# Shaping a minibinder against a bacterial nucleotidyltransferase domain

The target is a bacterial polymerase beta nucleotidyltransferase domain-containing protein: MTEIIPLKHYHFLGELVSLPFVEAVYLFGSRARGDHRERSDIDLAVFCPSASAQDWLQVLAIVEQADTLLTIDCVRLDAEPENSPLRAAIERDKKVLYER

The starting design is a 94-residue minibinder: NKEEEFFEELRDAIEEVMLRLFKLAGGNSPKEIKYRKILKELYREAKKAGIKDIEYAKELYEKLMEIKKGLGVDDKELDELFEEFKNLLEKYNQ

Here is the predicted structure of the unmutated complex.
């Protein structure tokens, strides 16, 4: 059984996708694989190749002030080395939350 | 071991109380916004440091009960979660 409800339940996702430099947001990790617990971290990969360092700070601020107790692990996907194990894991597991 | 398992159970009980309080403080009043920020700080501190000190857990109980009182909520699920937390604190002394 497949469910797509994250956008409806997370106000901060609306804030992230409203940023003009954010091109995609993916869910990865245990929640994307479906083997998470209710209190598991939210693992996000943000694709924003045109973002400046200051722009990225806006992403981090939104995540930091997100209205949830859950830890949000936010990775800048375009900044990950092409062959990094983390990038490979994200590509393997990812679920699309937003793509422009 | 049994002590490690006890503190894992205690941590779970504390986190359930925090999550329920956070949900109940879901409005936009200044008090609710303040309490959600306090809960977020407490949750992150507890997760980072772990719950391995019974006196710290007792302090958390008092802080969380103060938040409940400040919110003025009447919620059966929250009461049950607080009772579980309290029972674990009392079990430690036995």
């Amino acid at each position: 059984m497949t469910e797509i409800i994250p956008l409806k339940h997370y106000h901060f996702l609306g804030e992230l996708v409203s940023l003009p430099f954010v091109e995609a947001v993916y869910l990865f990790g245990s929640r994307a694989r479906g083997d998470h617990r209710e209190r598991s971290d939210i693992d996000l990969a943000v694709f924003c190749p045109s973002a400046s360092a200051q722009d990225w700070l806006q992403v981090l601020a939104i995540v930091e002030q997100a209205d949830t107790l859950l830890t949000i692990d936010c990775v800048r996907l375009d900044a990950e080395p092409e062959n990094s194990p983390l990038r490979a894991a994200i590509e393997r597991d990812k679920k699309v939350l937003y793509e422009r | 071991n049994k002590e490690e398992e006890f503190f894992e159970e205690l941590r779970d009980a504390i986190e359930e109380v925090m999550l329920r309080l956070f949900k109940l403080a879901g409005g936009n009043s200044p008090k609710e916004i303040k309490y959600r920020k306090i809960l977020k700080e407490l949750y992150r501190e507890a997760k980072k440091a772990g719950i391995k000190d019974i006196e710290y857990a007792k302090e958390l109980y008092e802080k969380l009960m103060e938040i409940k009182k400040g919110l003025g909520v009447d919620d059966k699920e929250l009461d049950e979660l607080f009772e579980e937390f309290k029972n674990l604190l009392e079990k430690y002394n036995q």

The binder's first two helices face the target's Glu64–Leu70 stretch, which runs from a helix into a loop, and Arg39 on another target loop. All structures and binding effects here come from computer prediction, not laboratory measurement. Each candidate modifies the best design so far and is compared with it.

## Around target Arg39

The first candidate carries D12G and E16S, replacing two binder residues that form salt bridges with target Arg39. The pair is likely a setback. No reliable bound structure emerges, perhaps because the arginine loses two acidic partners.

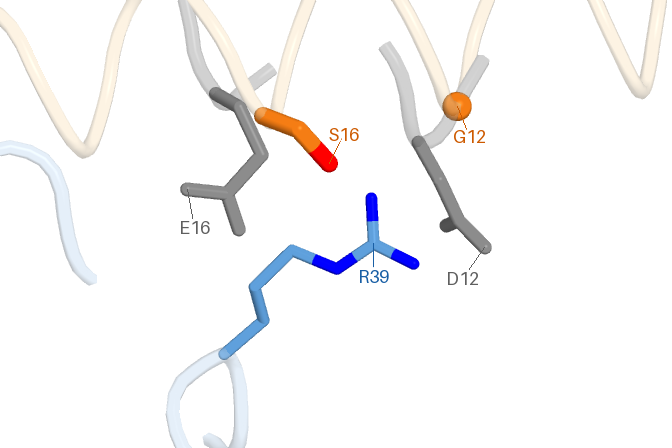
D12G and E16S near target Arg39, with old side chains gray, new ones orange and target residues blue. Here and below, any dashes link polar atoms that lie close in one sampled model; a bond that most other predictions lack is treated as absent in the text.

E16H replaces only Glu16, one of those partners. Introducing it decreases predicted affinity, and the binder's placement becomes uncertain. Histidine has no negative charge, which this arrangement may need.

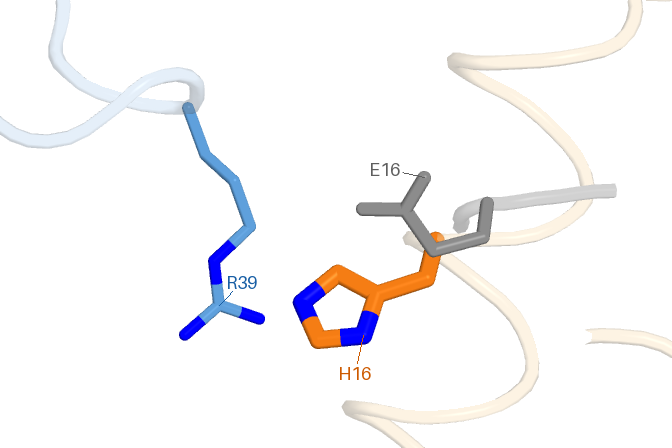
E16H beside target Arg39.

## Along the target's Glu64–Leu70 stretch

Next come D12Q, K40R and R44V. Binder Asp12 pairs with target Arg39, Lys40 hydrogen-bonds to the backbone of target Glu64 and Ala66, and Arg44 grazes the same stretch. This variant is predicted to be a weaker binder, with no dependable pose. The lost charge pair or arginine's bulkier tip could be responsible.

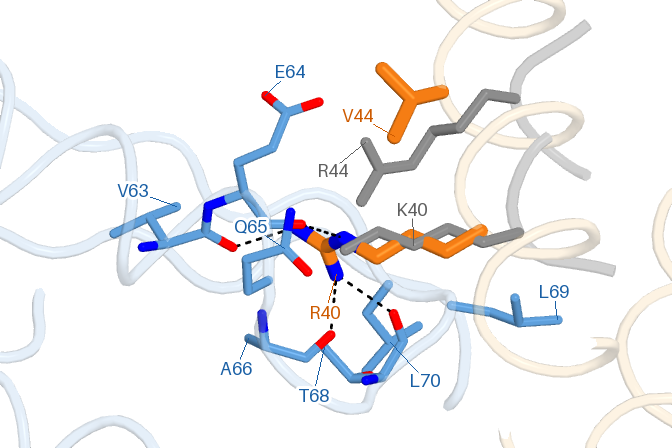
K40R and R44V along target Val63–Ala66 and Thr68–Leu70.

F22L, R36Y and K40Q replace binder Phe22, which rests on target Asp67–Leu69, Arg36, which forms a salt bridge with target Asp67, and the backbone-binding Lys40. With these, the binder is expected to bind less tightly. It has no clear placement, possibly because two positive charges vanish beside an acidic patch.

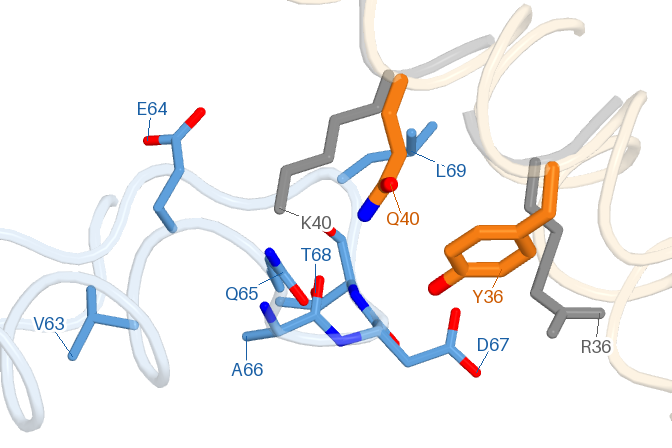
K40Q and R36Y by target Val63–Leu69, with the variant overlaid on the earlier pose.

E16L, F22Y and Y43L alter the binder's Glu16 salt bridge and two aromatic contacts: Phe22 on target Asp67–Leu69, and Tyr43 on target Leu69. The combination is likely a step backward. The complex is too uncertain to show which change matters.

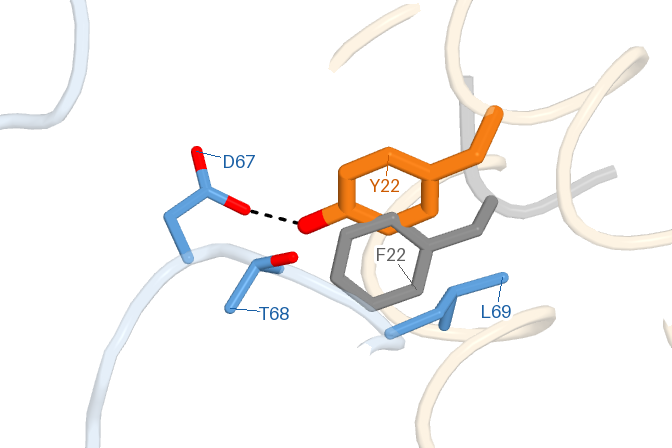
F22Y next to target Asp67, Thr68 and Leu69.

Another candidate combines E16H, L19E and F22I. Binder Glu16 pairs with target Arg39, Leu19 lies against target Arg39 and Leu69, and Phe22 covers target Asp67–Leu69. Introducing the trio increases predicted affinity, and all three carry forward.

The binder shifts. Its His16 hydrogen-bonds to target Glu38, Glu19 to target Thr68 and the Leu69 backbone, and Ile22 takes over the phenylalanine's partners. Binder Met18 and Lys23 now reach target Leu69 and His9, respectively, while Arg36 trades its salt bridge for a hydrogen bond to the target's Gln65 backbone. The new polar contacts may explain the gain, though no single replacement can take the credit. Since E16H alone fares worse, its effect seems to depend on its neighbors.

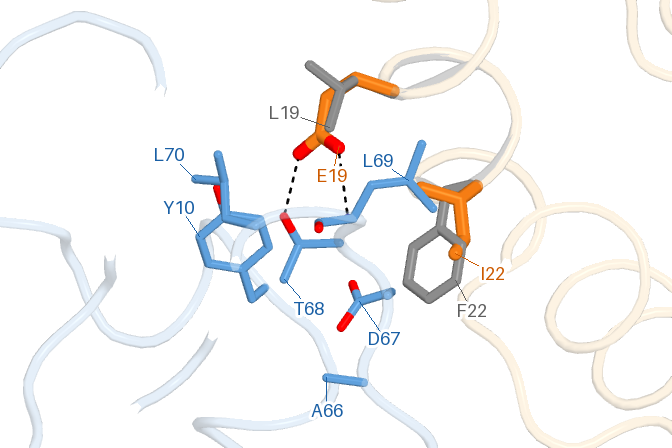
F22I and L19E near target Tyr10 and Ala66–Leu70, with the old binder overlaid on the new pose.

I22F puts phenylalanine back where binder Ile22 meets target Asp67–Leu69. This variant is predicted to be a far weaker binder than the best design so far. The ring touches the same residues, but the pose moves. Binder His16 and Glu19 turn to target Arg39, giving up their hydrogen bonds to target Glu38 and Thr68, and Met18 leaves target Leu69. The smaller isoleucine apparently lets its neighbors settle into a better fit.

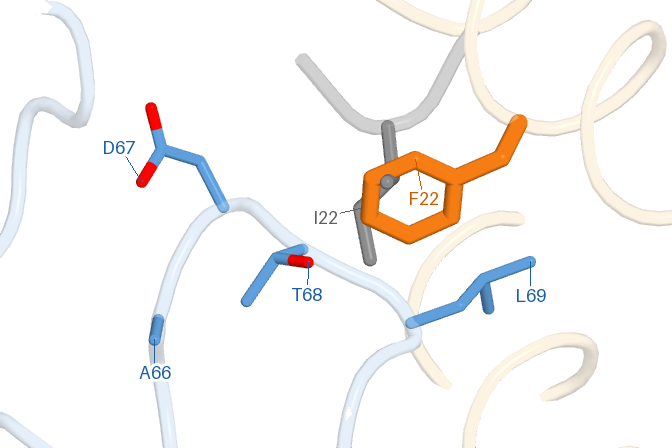
I22F against target Ala66–Leu69.

R36H, Y43L and K47E all fall on the binder's second helix. Arg36 touches target Gln65 and Asp67, Tyr43 leans on target Leu69, and Lys47 sits near the like-charged target Arg39. With these, the binder is expected to bind much less tightly, and no credible pose remains. Any relief of charge repulsion may be outweighed by shortening the other two side chains.

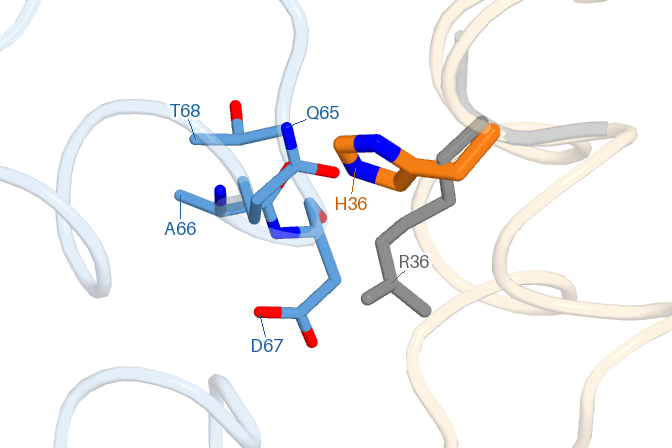
R36H near target Gln65–Thr68, with the variant overlaid on the earlier pose.

## By the target's N-terminal segment

K23R and N28V replace binder Lys23, which lies against target His9, and Asn28, which hydrogen-bonds to target Glu15. The pair is likely a wash and is not kept. Arg23 adds a hydrogen bond to target His9 and contact with target Tyr10, while Val28 makes no lasting contact. The effects may cancel, or both may be small.

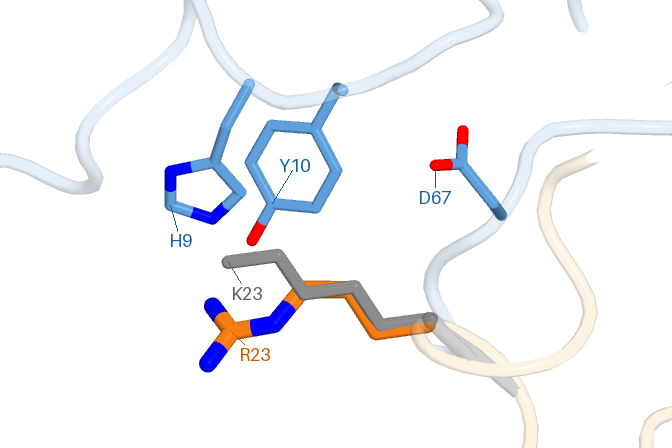
K23R with target His9, Tyr10 and Asp67.

## Around target Gln65, Thr68 and Leu69

E19L, R36H and K40L replace three binder residues that hydrogen-bond to the target's backbone: Glu19 at Leu69, Arg36 at Gln65, and Lys40 at Ala66 and Thr68. Introducing them sharply decreases predicted affinity and leaves the complex unresolved. Leucine side chains cannot hydrogen-bond, so the target's loop probably loses partners.

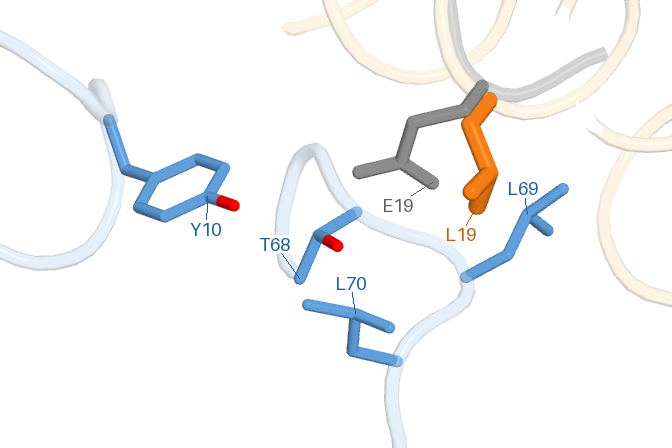
E19L near target Tyr10 and Thr68–Leu70, with the variant overlaid on the earlier pose.

K40R and Y43R put arginines in place of binder Lys40, on the target's backbone, and Tyr43, on target Leu69. This variant is predicted to be a much weaker binder, without a trustworthy pose. Arginine may fit poorly where lysine's compact tip sits, or make a poor cover for the greasy leucine.

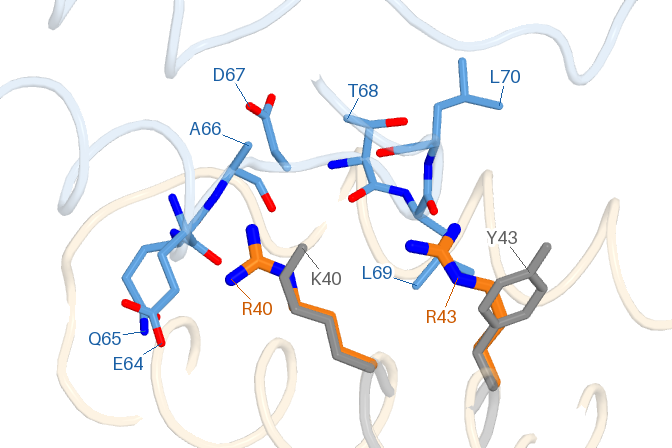
K40R and Y43R along target Glu64–Leu70, with the variant overlaid on the earlier pose.

I22Y, Y43F and K47Q change binder Ile22 on target Asp67–Leu69, Tyr43 on target Leu69, and Lys47 near target Arg39. With them, the binder is expected to bind far less tightly. Its position is uncertain, but a ring at position 22 is a plausible culprit, given I22F.

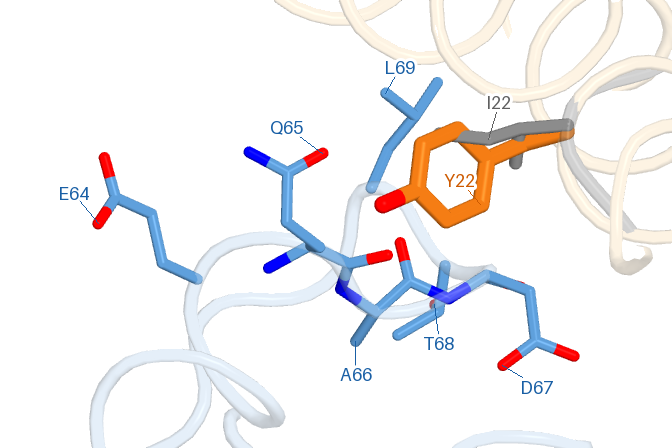
I22Y by target Glu64–Leu69, with the variant overlaid on the earlier pose.

K37T replaces binder Lys37, which has no consistent contact with the target. It is likely an improvement and joins the best design so far. Thr37 only brushes target Gln65, too little to explain the gain.

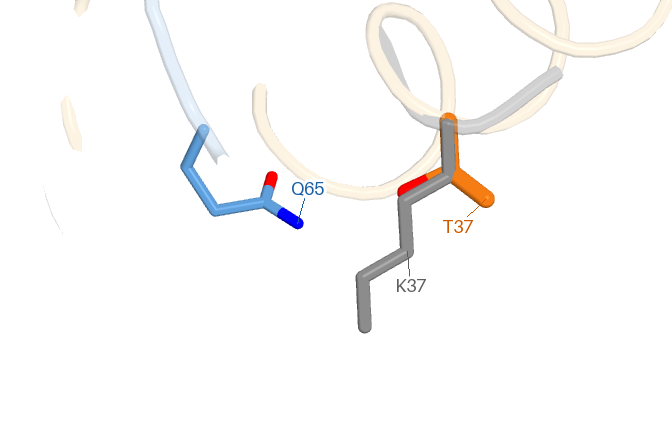
K37T near target Gln65.

M18V and R36Q replace binder Met18, now just grazing target Leu69, and Arg36, which touches the target's Gln65 backbone and Asp67. Introducing them greatly decreases predicted affinity, with no convincing complex. Glutamine lacks arginine's reach and charge, and valine is less suited to a helix than methionine, so either could contribute.

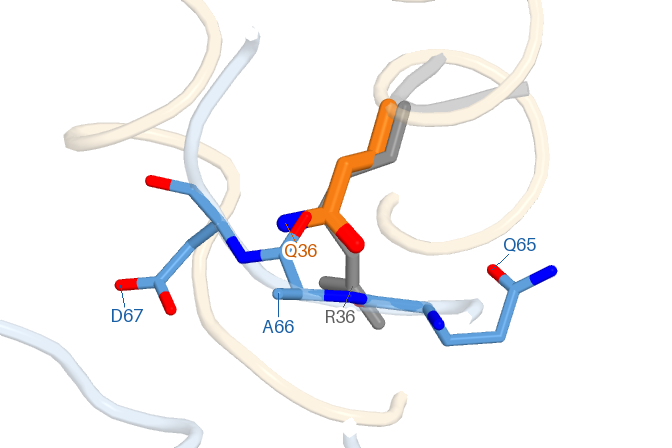
R36Q near target Gln65–Asp67, with the variant overlaid on the earlier pose.

E19L returns alongside L39V. Binder Glu19 hydrogen-bonds to target Thr68 and Leu69 and now also forms a salt bridge with target Arg39, while binder Leu39 skims target Leu69. This variant is predicted to be a far weaker binder, and its placement is unreliable. Losing the glutamate's polar network seems the likelier cause.

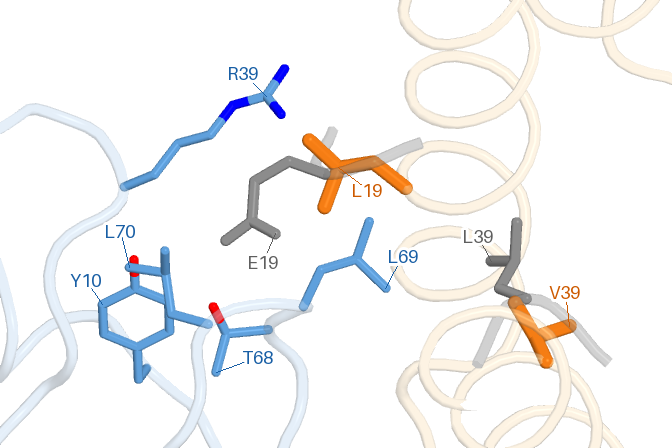
E19L and L39V among target Tyr10, Arg39 and Thr68–Leu70.

## Around target Tyr10 and its neighbors

E19L with N28A removes the same glutamate network, plus the hydrogen bond from binder Asn28 to target Glu15. With this pair, the binder is expected to bind much less tightly, again with no firm pose. Binder Asn28 gives way without net cost alongside K23R, so suspicion falls on E19L, although it is never tested alone.

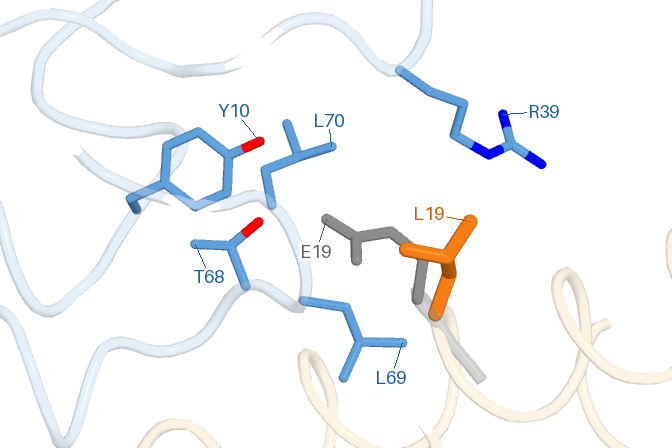
E19L among target Tyr10, Arg39 and Thr68–Leu70.

K23L and K31E replace binder Lys23, which touches and hydrogen-bonds to target His9, and Lys31, which makes no regular target contact. The pair is likely an improvement, and both are kept. Leu23 nestles against target Ile5 and Tyr10, binder Glu19 gains a hydrogen bond to that tyrosine, and Glu31 stays out of contact. A nonpolar side chain probably suits this hydrophobic patch, though a contribution from K31E cannot be excluded.

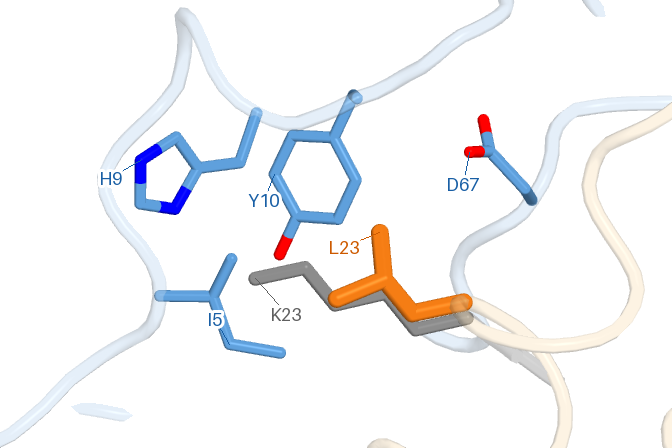
K23L with target Ile5, His9, Tyr10 and Asp67.

## What this target wants

The best design overall carries E16H, L19E, F22I, K23L, K31E and K37T: NKEEEFFEELRDAIEHVMERLILLAGGNSPEEIKYRTILKELYREAKKAGIKDIEYAKELYEKLMEIKKGLGVDDKELDELFEEFKNLLEKYNQ

Its interface is modelled with confidence, and it is predicted to bind far better than the starting design.

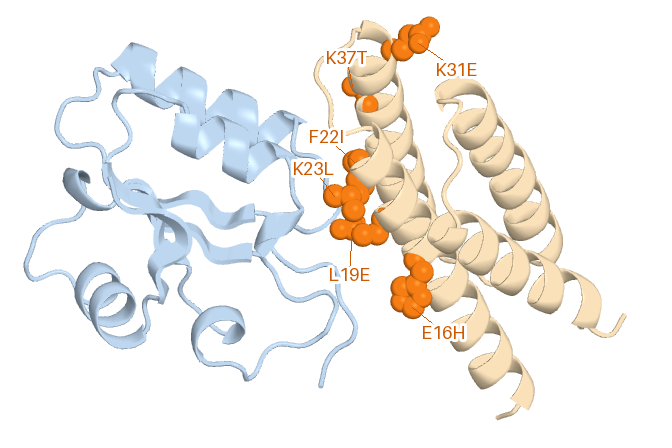
The final complex, with the target pale blue, the binder pale orange and side chains that differ from the start as orange spheres.

The predictions favor a binder that pairs hydrogen bonds to the target's Gln65–Leu69 backbone with compact nonpolar packing. Binder position 19 suits a glutamate, which reaches target Tyr10, Thr68 and Leu69. The long, basic Arg36 and Lys40 supply further backbone bonds. Toward the edge, binder Glu15 pairs with target Arg39, and His16 with target Glu38.

For packing, the predictions favor isoleucine at binder position 22, with Met18 and Tyr43 around target Leu69, and leucine at 23 against target Ile5 and Tyr10. Threonine at 37 is also preferred, for unclear reasons.

The clearest thing to avoid in this pose is an aromatic ring at binder position 22. Returning 19 to leucine or replacing Arg36, Lys40 or Tyr43 also looks unfavorable, though that evidence comes only from combined replacements.